The target was a retrotransposon gag domain-containing protein from Phytophthora.

Target sequence: MTSKTFQAGTTVFTYKPYVNASALEDFNEKASLSTRIRWLEKFQSMAVQGGWSDKMHIYEMRLKLPSSARDWRYNLDEDVRHSWKRFLKAFQEKYCKARTS

Starting minibinder sequence: PLSPKQRRRLRLLARLGAMAKPVAKQNSAASYLYNLMANLNMAEIMSLIQSDDEEVVDFFDVFGDDSNEDDSDALIVIIRILDKRMARQ

Predicted starting complex, target first:
Amino acid sequence: MTSKTFQAGTTVFTYKPYVNASALEDFNEKASLSTRIRWLEKFQSMAVQGGWSDKMHIYEMRLKLPSSARDWRYNLDEDVRHSWKRFLKAFQEKYCKARTS
Amino acid sequence: PLSPKQRRRLRLLARLGAMAKPVAKQNSAASYLYNLMANLNMAEIMSLIQSDDEEVVDFFDVFGDDSNEDDSDALIVIIRILDKRMARQ
């Protein structure tokens, strides 16, 4: 199904196919580095396919995190938690790099 | 009487209902889902704005400001929530 998003803001005419967020498994922080990186790539691909806003990224990412990662997220500064760009950087540094420091 | 937070939630639901109505009238595979949002009655609306369900609370936390830039995504999310609530009943 193709997605149509609100384009110009002058005419409210939208239909988005129901993106199956369940097609992506929950994030496994104990998986190998390559698996964690690949998981994030799949998440971002799903977001592109769905035309997701930053708020949608934040909402959907939160649903995929296991409890320990939700705790980690809760302890981030509020401005990081509410910015997809800043949250993504923090997530990559925490979970998508070799743990050298 | 509604709190300021509940009034913001109500405003969001009103905008999303208005968005859903023209889509729900289209003869498509998705029209059923958009009818869930378009046809909410007042009791269902009150249930949502007063809900302590974590998914509903998270929805309003993320989408509950007065910005309409992300309403198409919010509509998809609320429809998914409504569909799950129907299945639980």
């Amino acid at each position: 199904m193709t997605s149509k998003t609100f384009q110009a803001g002058t005419t409210v005419f939208t239909y988005k196919p129901y993106v199956n967020a369940s097609a992506l498994e929950d994030f496994n922080e104990k998986a190998s580095l390559s698996t964690r990186i690949r998981w994030l790539e799949k998440f971002q691909s799903m977001a592109v396919q769905g035309g997701w806003s930053d708020k949608m990224h934040i909402y959907e990412m939160r649903l995929k995190l296991p409890s320990s990662a939700r705790d980690w997220r809760y302890n981030l500064d509020e401005d990081v938690r509410h910015s997809w760009k800043r949250f993504l950087k923090a997530f990559q540094e925490k979970y998508c790099k070799a743990r050298t420091s | 009487p509604l709190s300021p937070k509940q009034r913001r939630r109500l405003r969001l639901l009103a905008r999303l209902g208005a968005m859903a109505k023209p889509v729900a009238k289209q003869n498509s595979a998705a029209s059923y889902l958009y009818n869930l949002m378009a046809n909410l009655n007042m009791a269902e609306i009150m249930s949502l704005i007063q809900s302590d369900d974590e998914e509903v609370v998270d929805f309003f936390d993320v989408f509950g400001d007065d910005s309409n830039e992300d309403d198409s995504d919010a509509l998809i999310v609320i429809i998914r929530i409504l569909d799950k609530r129907m299945a639980r009943q």

All structures and outcomes came from computing and comparing predicted complexes, not from measurement.

Mutant 1 changed the starting binder, the initial reference, by E to R at position 55, D to V at position 65 and I to N at position 76. E55 had grazed target Y59, loop residue D65 had formed a salt bridge with target K55, and I76 had rested against target K16. Together, the substitutions yielded a looser predicted binder and were dropped. The pose shifted, V65 only brushed target K55 and N76 had no lasting contact, so lost charge pairing and packing may both have mattered.

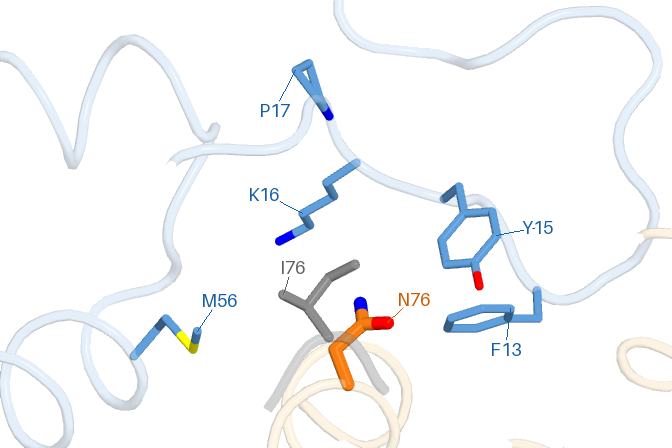
I to N at position 76 (old side chain gray, new orange), with target Y15, K16 and M56 in blue. Dashes in these pictures mark polar contacts in a single prediction; the description keeps to bonds found in a majority of the models.

Mutant 2 carried D to L at position 73, in helix 5. D73 had paired with target K16, hydrogen-bonded to the side chain and backbone of target S53, and touched target M56. Predicted association was strongly disfavored relative to the reference. No reliable pose emerged, probably because leucine, though similar in size, could supply neither the charge nor the hydrogen bonds.

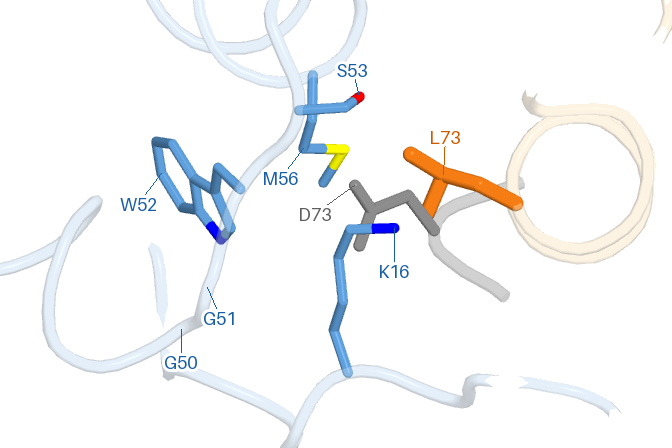
D to L at position 73, with target K16, S53 and M56.

Mutant 3 combined D to S at position 58 and F to R at position 59, in helix 4. Both old residues had lain against target Y59, and D58 had also formed a salt bridge with target R62. The binder was expected to be much weaker than the reference. Its placement was uncertain; removing an acid and adding a base near a target arginine plausibly hurt, as could losing the aromatic ring.

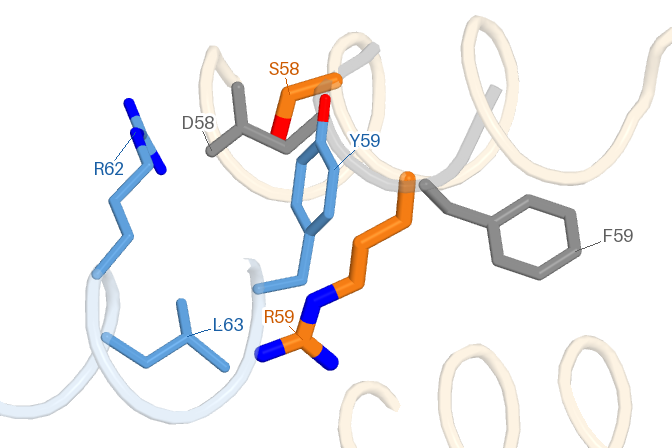
D to S at position 58 and F to R at position 59, with target Y59 and R62.

Mutant 4 had A to M at position 29, V to Y at position 62 and F to L at position 63. A29 had made no stable contact, while V62 and F63 had both pressed against target K55 and Y59. Modelled binding was greatly diminished. With no dependable pose, crowding by tyrosine and poorer coverage by leucine remained only possibilities.

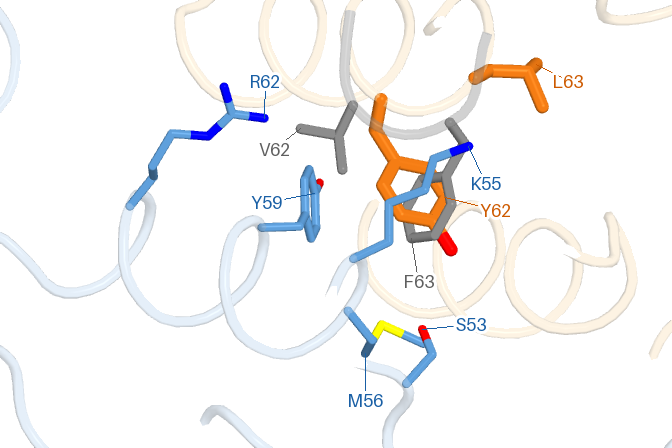
V to Y at position 62 and F to L at position 63, with target K55 and Y59.

Mutant 5 paired D to S at position 58 with F to K at position 59, again replacing the partners of target R62 and Y59. This yielded a far looser predicted binder. It could not be placed reliably, and since it shared S58 with mutant 3, the cost of the lost acid could not be separated from that of the replaced ring.

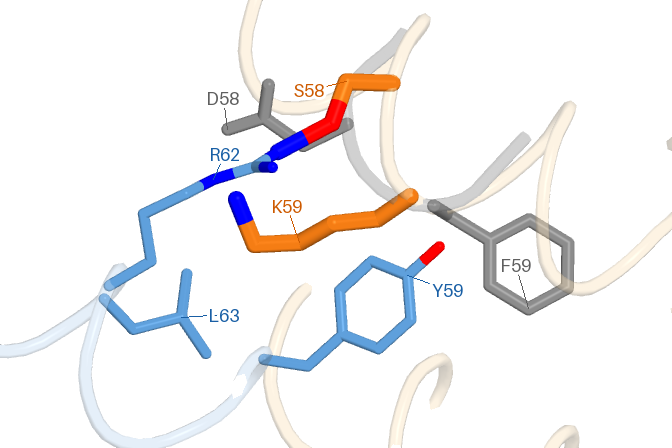
D to S at position 58 and F to K at position 59, with target Y59 and R62.

Mutant 6 carried E to V at position 54, in helix 4, where glutamate had formed a salt bridge with target R70. Computed association was heavily disfavored. No trustworthy pose remained, suggesting that this site needed a charge or reach that valine lacked.

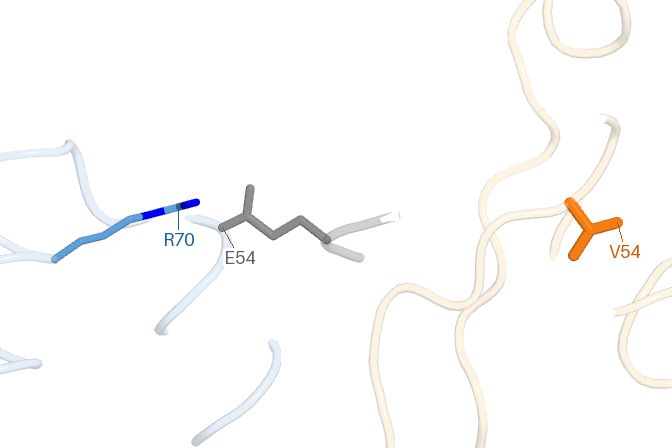
E to V at position 54, overlaid on the earlier design's pose, with target R70.

Mutant 7 introduced A to L at position 30, in helix 2, and D to E at position 58. A30 had lacked a steady partner, whereas D58 had engaged target Y59 and R62. The binder was predicted to be stronger and became the reference. In a shifted pose, L30 met target Y15, and E58 kept the old contacts while reaching target R73. Target R62 gained a salt bridge from binder E54 and lost one from binder D61. Either the added hydrophobic contact or the longer acid could have helped.

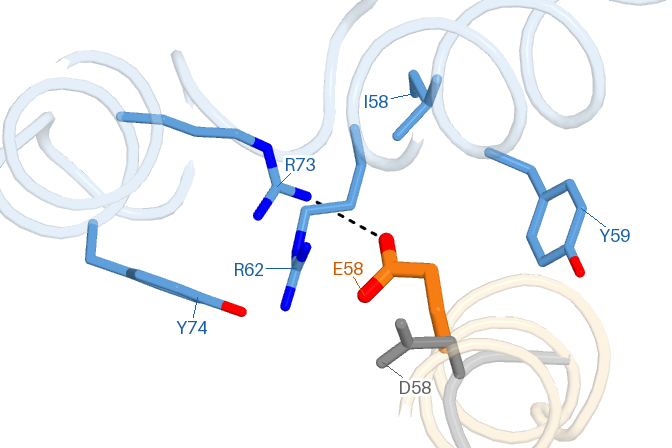
D to E at position 58, with target Y59, R62 and R73.

Mutant 8 combined E to Q at position 58, V to Y at position 62 and R to F at position 80. E58 had paired with target R62 and R73, V62 had touched target K55 and Y59, and R80 had paired with target E60. Predicted binding was sharply diminished. The complex was poorly defined, perhaps through the loss of two complementary charges, the bulk of tyrosine, or both.

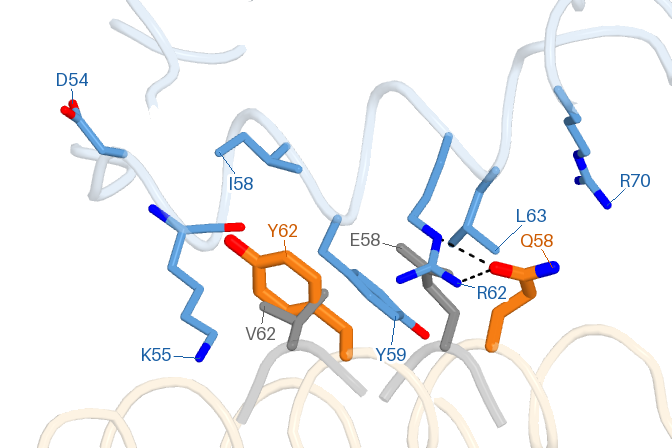
V to Y at position 62 and E to Q at position 58, with target K55, Y59 and R62.

Mutant 9 carried D to G at position 70, a loop residue that had leaned on target K55. The substitution yielded a tighter predicted binder and was carried forward. G70 only skimmed target S53, but the pose moved, the backbone of binder E69 hydrogen-bonded to target K55, and binder S72 met target F13. Glycine's backbone freedom may have let the loop settle more favorably.

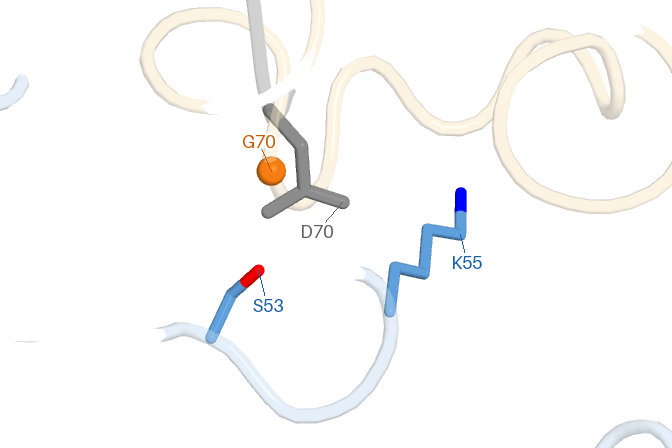
D to G at position 70, with target S53 and K55.

Mutant 10 had Q to K at position 26 and I to K at position 76. Q26 had no regular partner, and I76 had rested against target K16. Modelled association was on par with the reference, which was retained. The pose shifted, K76 grazed target K16 and G50, and binder D73 lost its salt bridge. The contacts did not explain why this was tolerated.

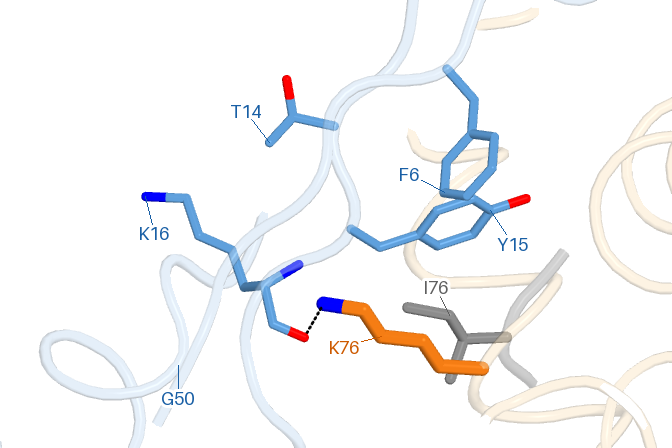
I to K at position 76, with target K16 and G50.

Mutant 11 carried R to S at position 80, in helix 5, where arginine had paired with target E60. The binder was expected to be weaker than the reference. S80 made no lasting contact, and binder S72 left target F13. Losing the salt bridge to a short, neutral side chain was the likely cause.

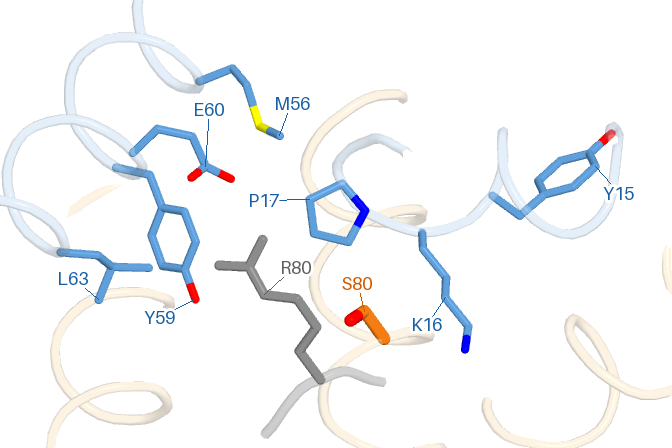
R to S at position 80, with target Y59 and E60.

Mutant 12 combined P to L at position 22, in helix 1, and V to Q at position 62. P22 had made no stable contact, while V62 had sat against target K55 and Y59. Computed binding was greatly diminished. L22 reached target A8 and F13, and Q62 touched target I58 and Y59, but target K55 lost both its packing with position 62 and its hydrogen bond from binder S67. A polar amide may have suited this largely nonpolar patch poorly.

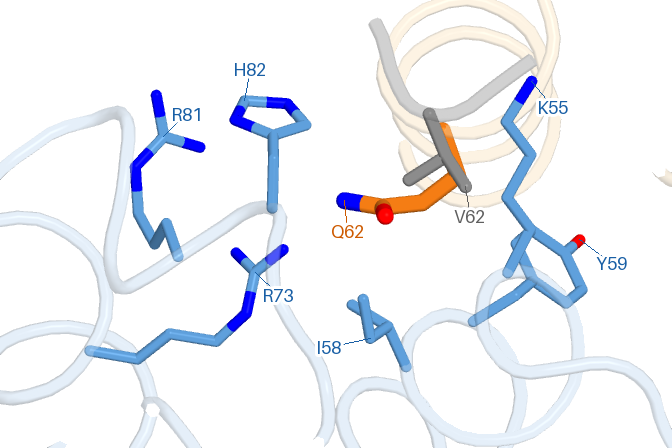
V to Q at position 62, with target K55, I58 and Y59.

Mutant 13 introduced E to R at position 58, F to I at position 59 and G to L at position 70. E58 had paired with target R73 and, like F59, touched target Y59; G70 had brushed target S53. The substitutions yielded a far looser predicted binder. No credible pose was found. Charge reversal beside the target's arginines was a plausible cause, though the lost ring or a stiffer loop could have contributed.

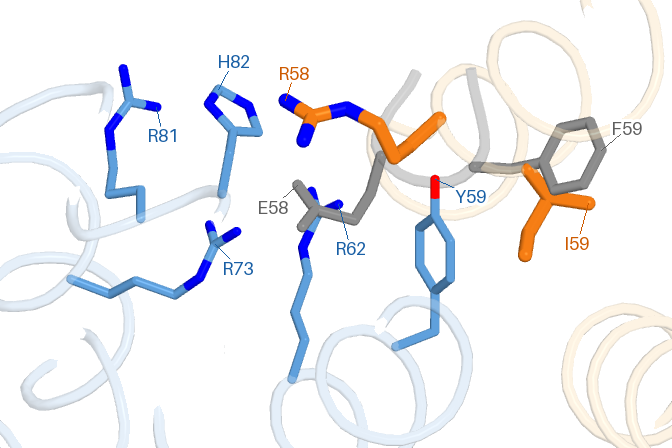
E to R at position 58 and F to I at position 59, with target Y59, R62 and R73.

Mutant 14 had L to F at position 33, F to Y at position 63 and I to M at position 81. L33 had lacked a steady partner, F63 had covered target K55, M56 and Y59, and I81 had grazed target Y59. Predicted association was strongly disfavored. The pose shifted, Y63 lost target M56, and binder Y34 replaced S72 against target F13. Contacts at positions 33 and 81 were unchanged, pointing tentatively to a poorly accommodated hydroxyl on Y63.

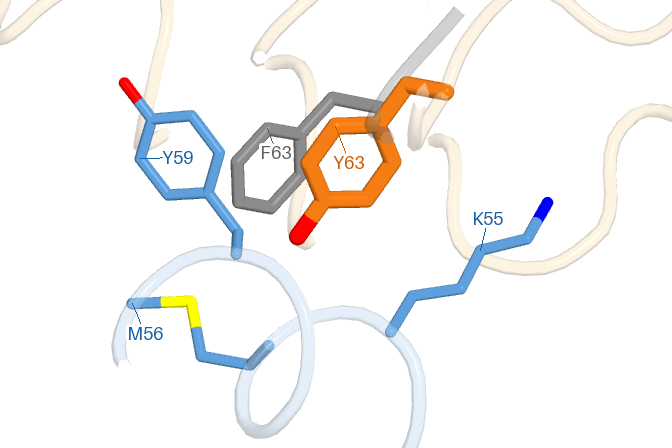
F to Y at position 63, with target K55, M56 and Y59.

Mutant 15 combined P to A at position 22, E to D at position 58 and V to I at position 62. P22 had no regular contact, E58 had engaged target Y59, R62 and R73, and V62 had touched target K55 and Y59. The binder was predicted to be stronger and became the reference. In the shifted pose, D58 formed salt bridges with target R62 and R73, I62 additionally reached target I58, and binder E55 met target L63. Isoleucine's extra carbon may have improved the fit, although better charge pairing or removing a helical proline could also have helped.

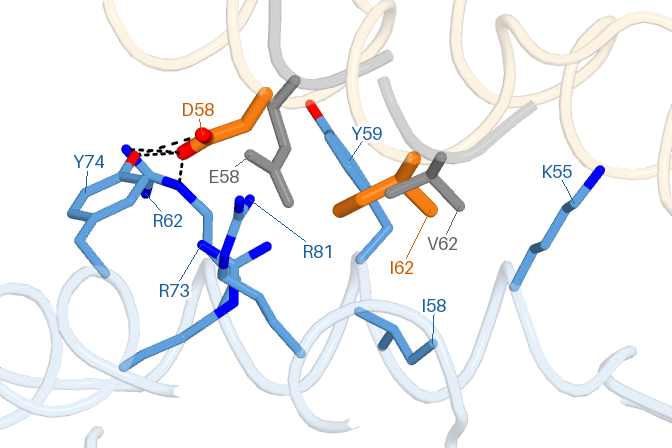
E to D at position 58 and V to I at position 62, with target I58, R62 and R73.

Mutant 16 carried Q to S at position 26, E to D at position 54 and I to R at position 62. Q26 had lacked a stable contact, E54 had bridged target R62 and R70, and I62 had nestled against target K55, I58 and Y59. Modelled binding was sharply diminished. As the pose moved, S26 met target F6, D54 lost both salt bridges, and binder R62 hydrogen-bonded to target H82 but lay near target R73. Binder E55 and D61 also lost contacts. Too short an acid and repulsion between arginines were both likely contributors.

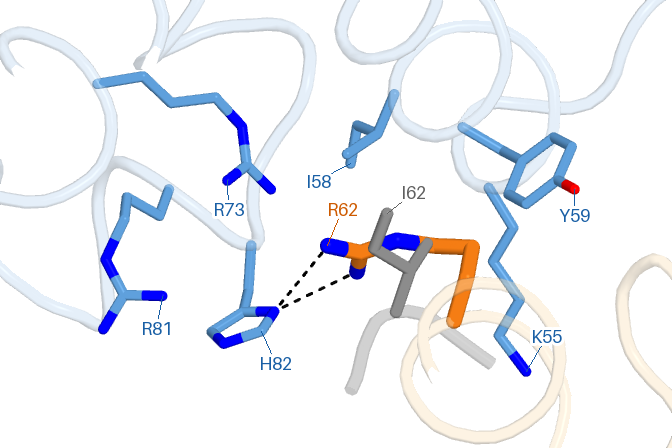
I to R at position 62, with target I58, R73 and H82.

Mutant 17 paired A to G at position 22 with I to V at position 62. A22 had no steady partner, while I62 had contacted target K55, I58 and Y59. This yielded a looser predicted binder. V62 kept those contacts and added target R62, but the pose shifted, that arginine traded binder E54 for D61, and binder E55 lost its hydrogen bond to target Y59. The smaller valine may have reseated helix 4, or glycine may have destabilized helix 1.

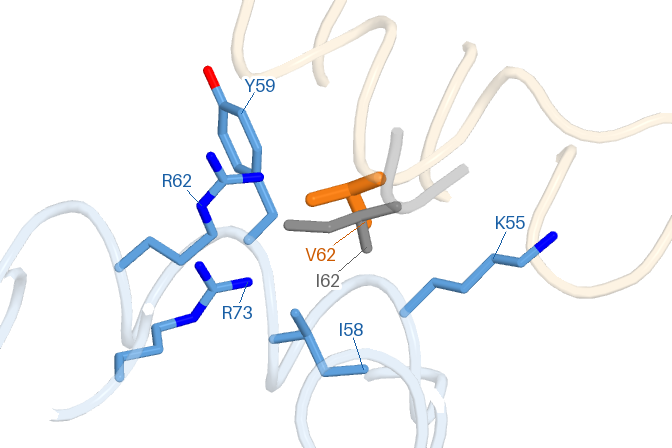
I to V at position 62, with target K55, I58, Y59 and R62.

The best design overall was mutant 15, predicted to bind far better than the start. It retained P to A at position 22, A to L at position 30, V to I at position 62 and D to G at position 70, with position 58 back at aspartate.

Final sequence: PLSPKQRRRLRLLARLGAMAKAVAKQNSALSYLYNLMANLNMAEIMSLIQSDDEEVVDFFDIFGDDSNEGDSDALIVIIRILDKRMARQ

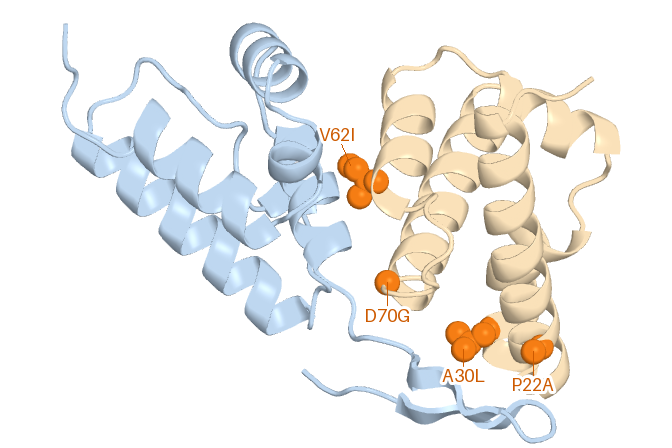
The final complex, with the target pale blue, the binder pale orange and side chains differing from the start as orange spheres.

Overall, the predictions favored acids along helix 4 facing the target's arginines: a long E54 for target R62 and R70, D or E at position 58 for target R62 and R73, and D61 for target R81. Beside these, they favored nonpolar F59, I62 and F63 around target Y59, followed by a loop with glycine at position 70 and polar partners for target K55. Helix 5 was best with D73 for target K16 and S53 and R80 for target E60, while binder I76 and V77 supplied packing. The clearest changes to avoid were replacing binder E54, D73 or R80 with uncharged residues. Combined substitutions also argued against losing the acid at position 58, replacing either phenylalanine, or putting a polar, basic or aromatic side chain at position 62.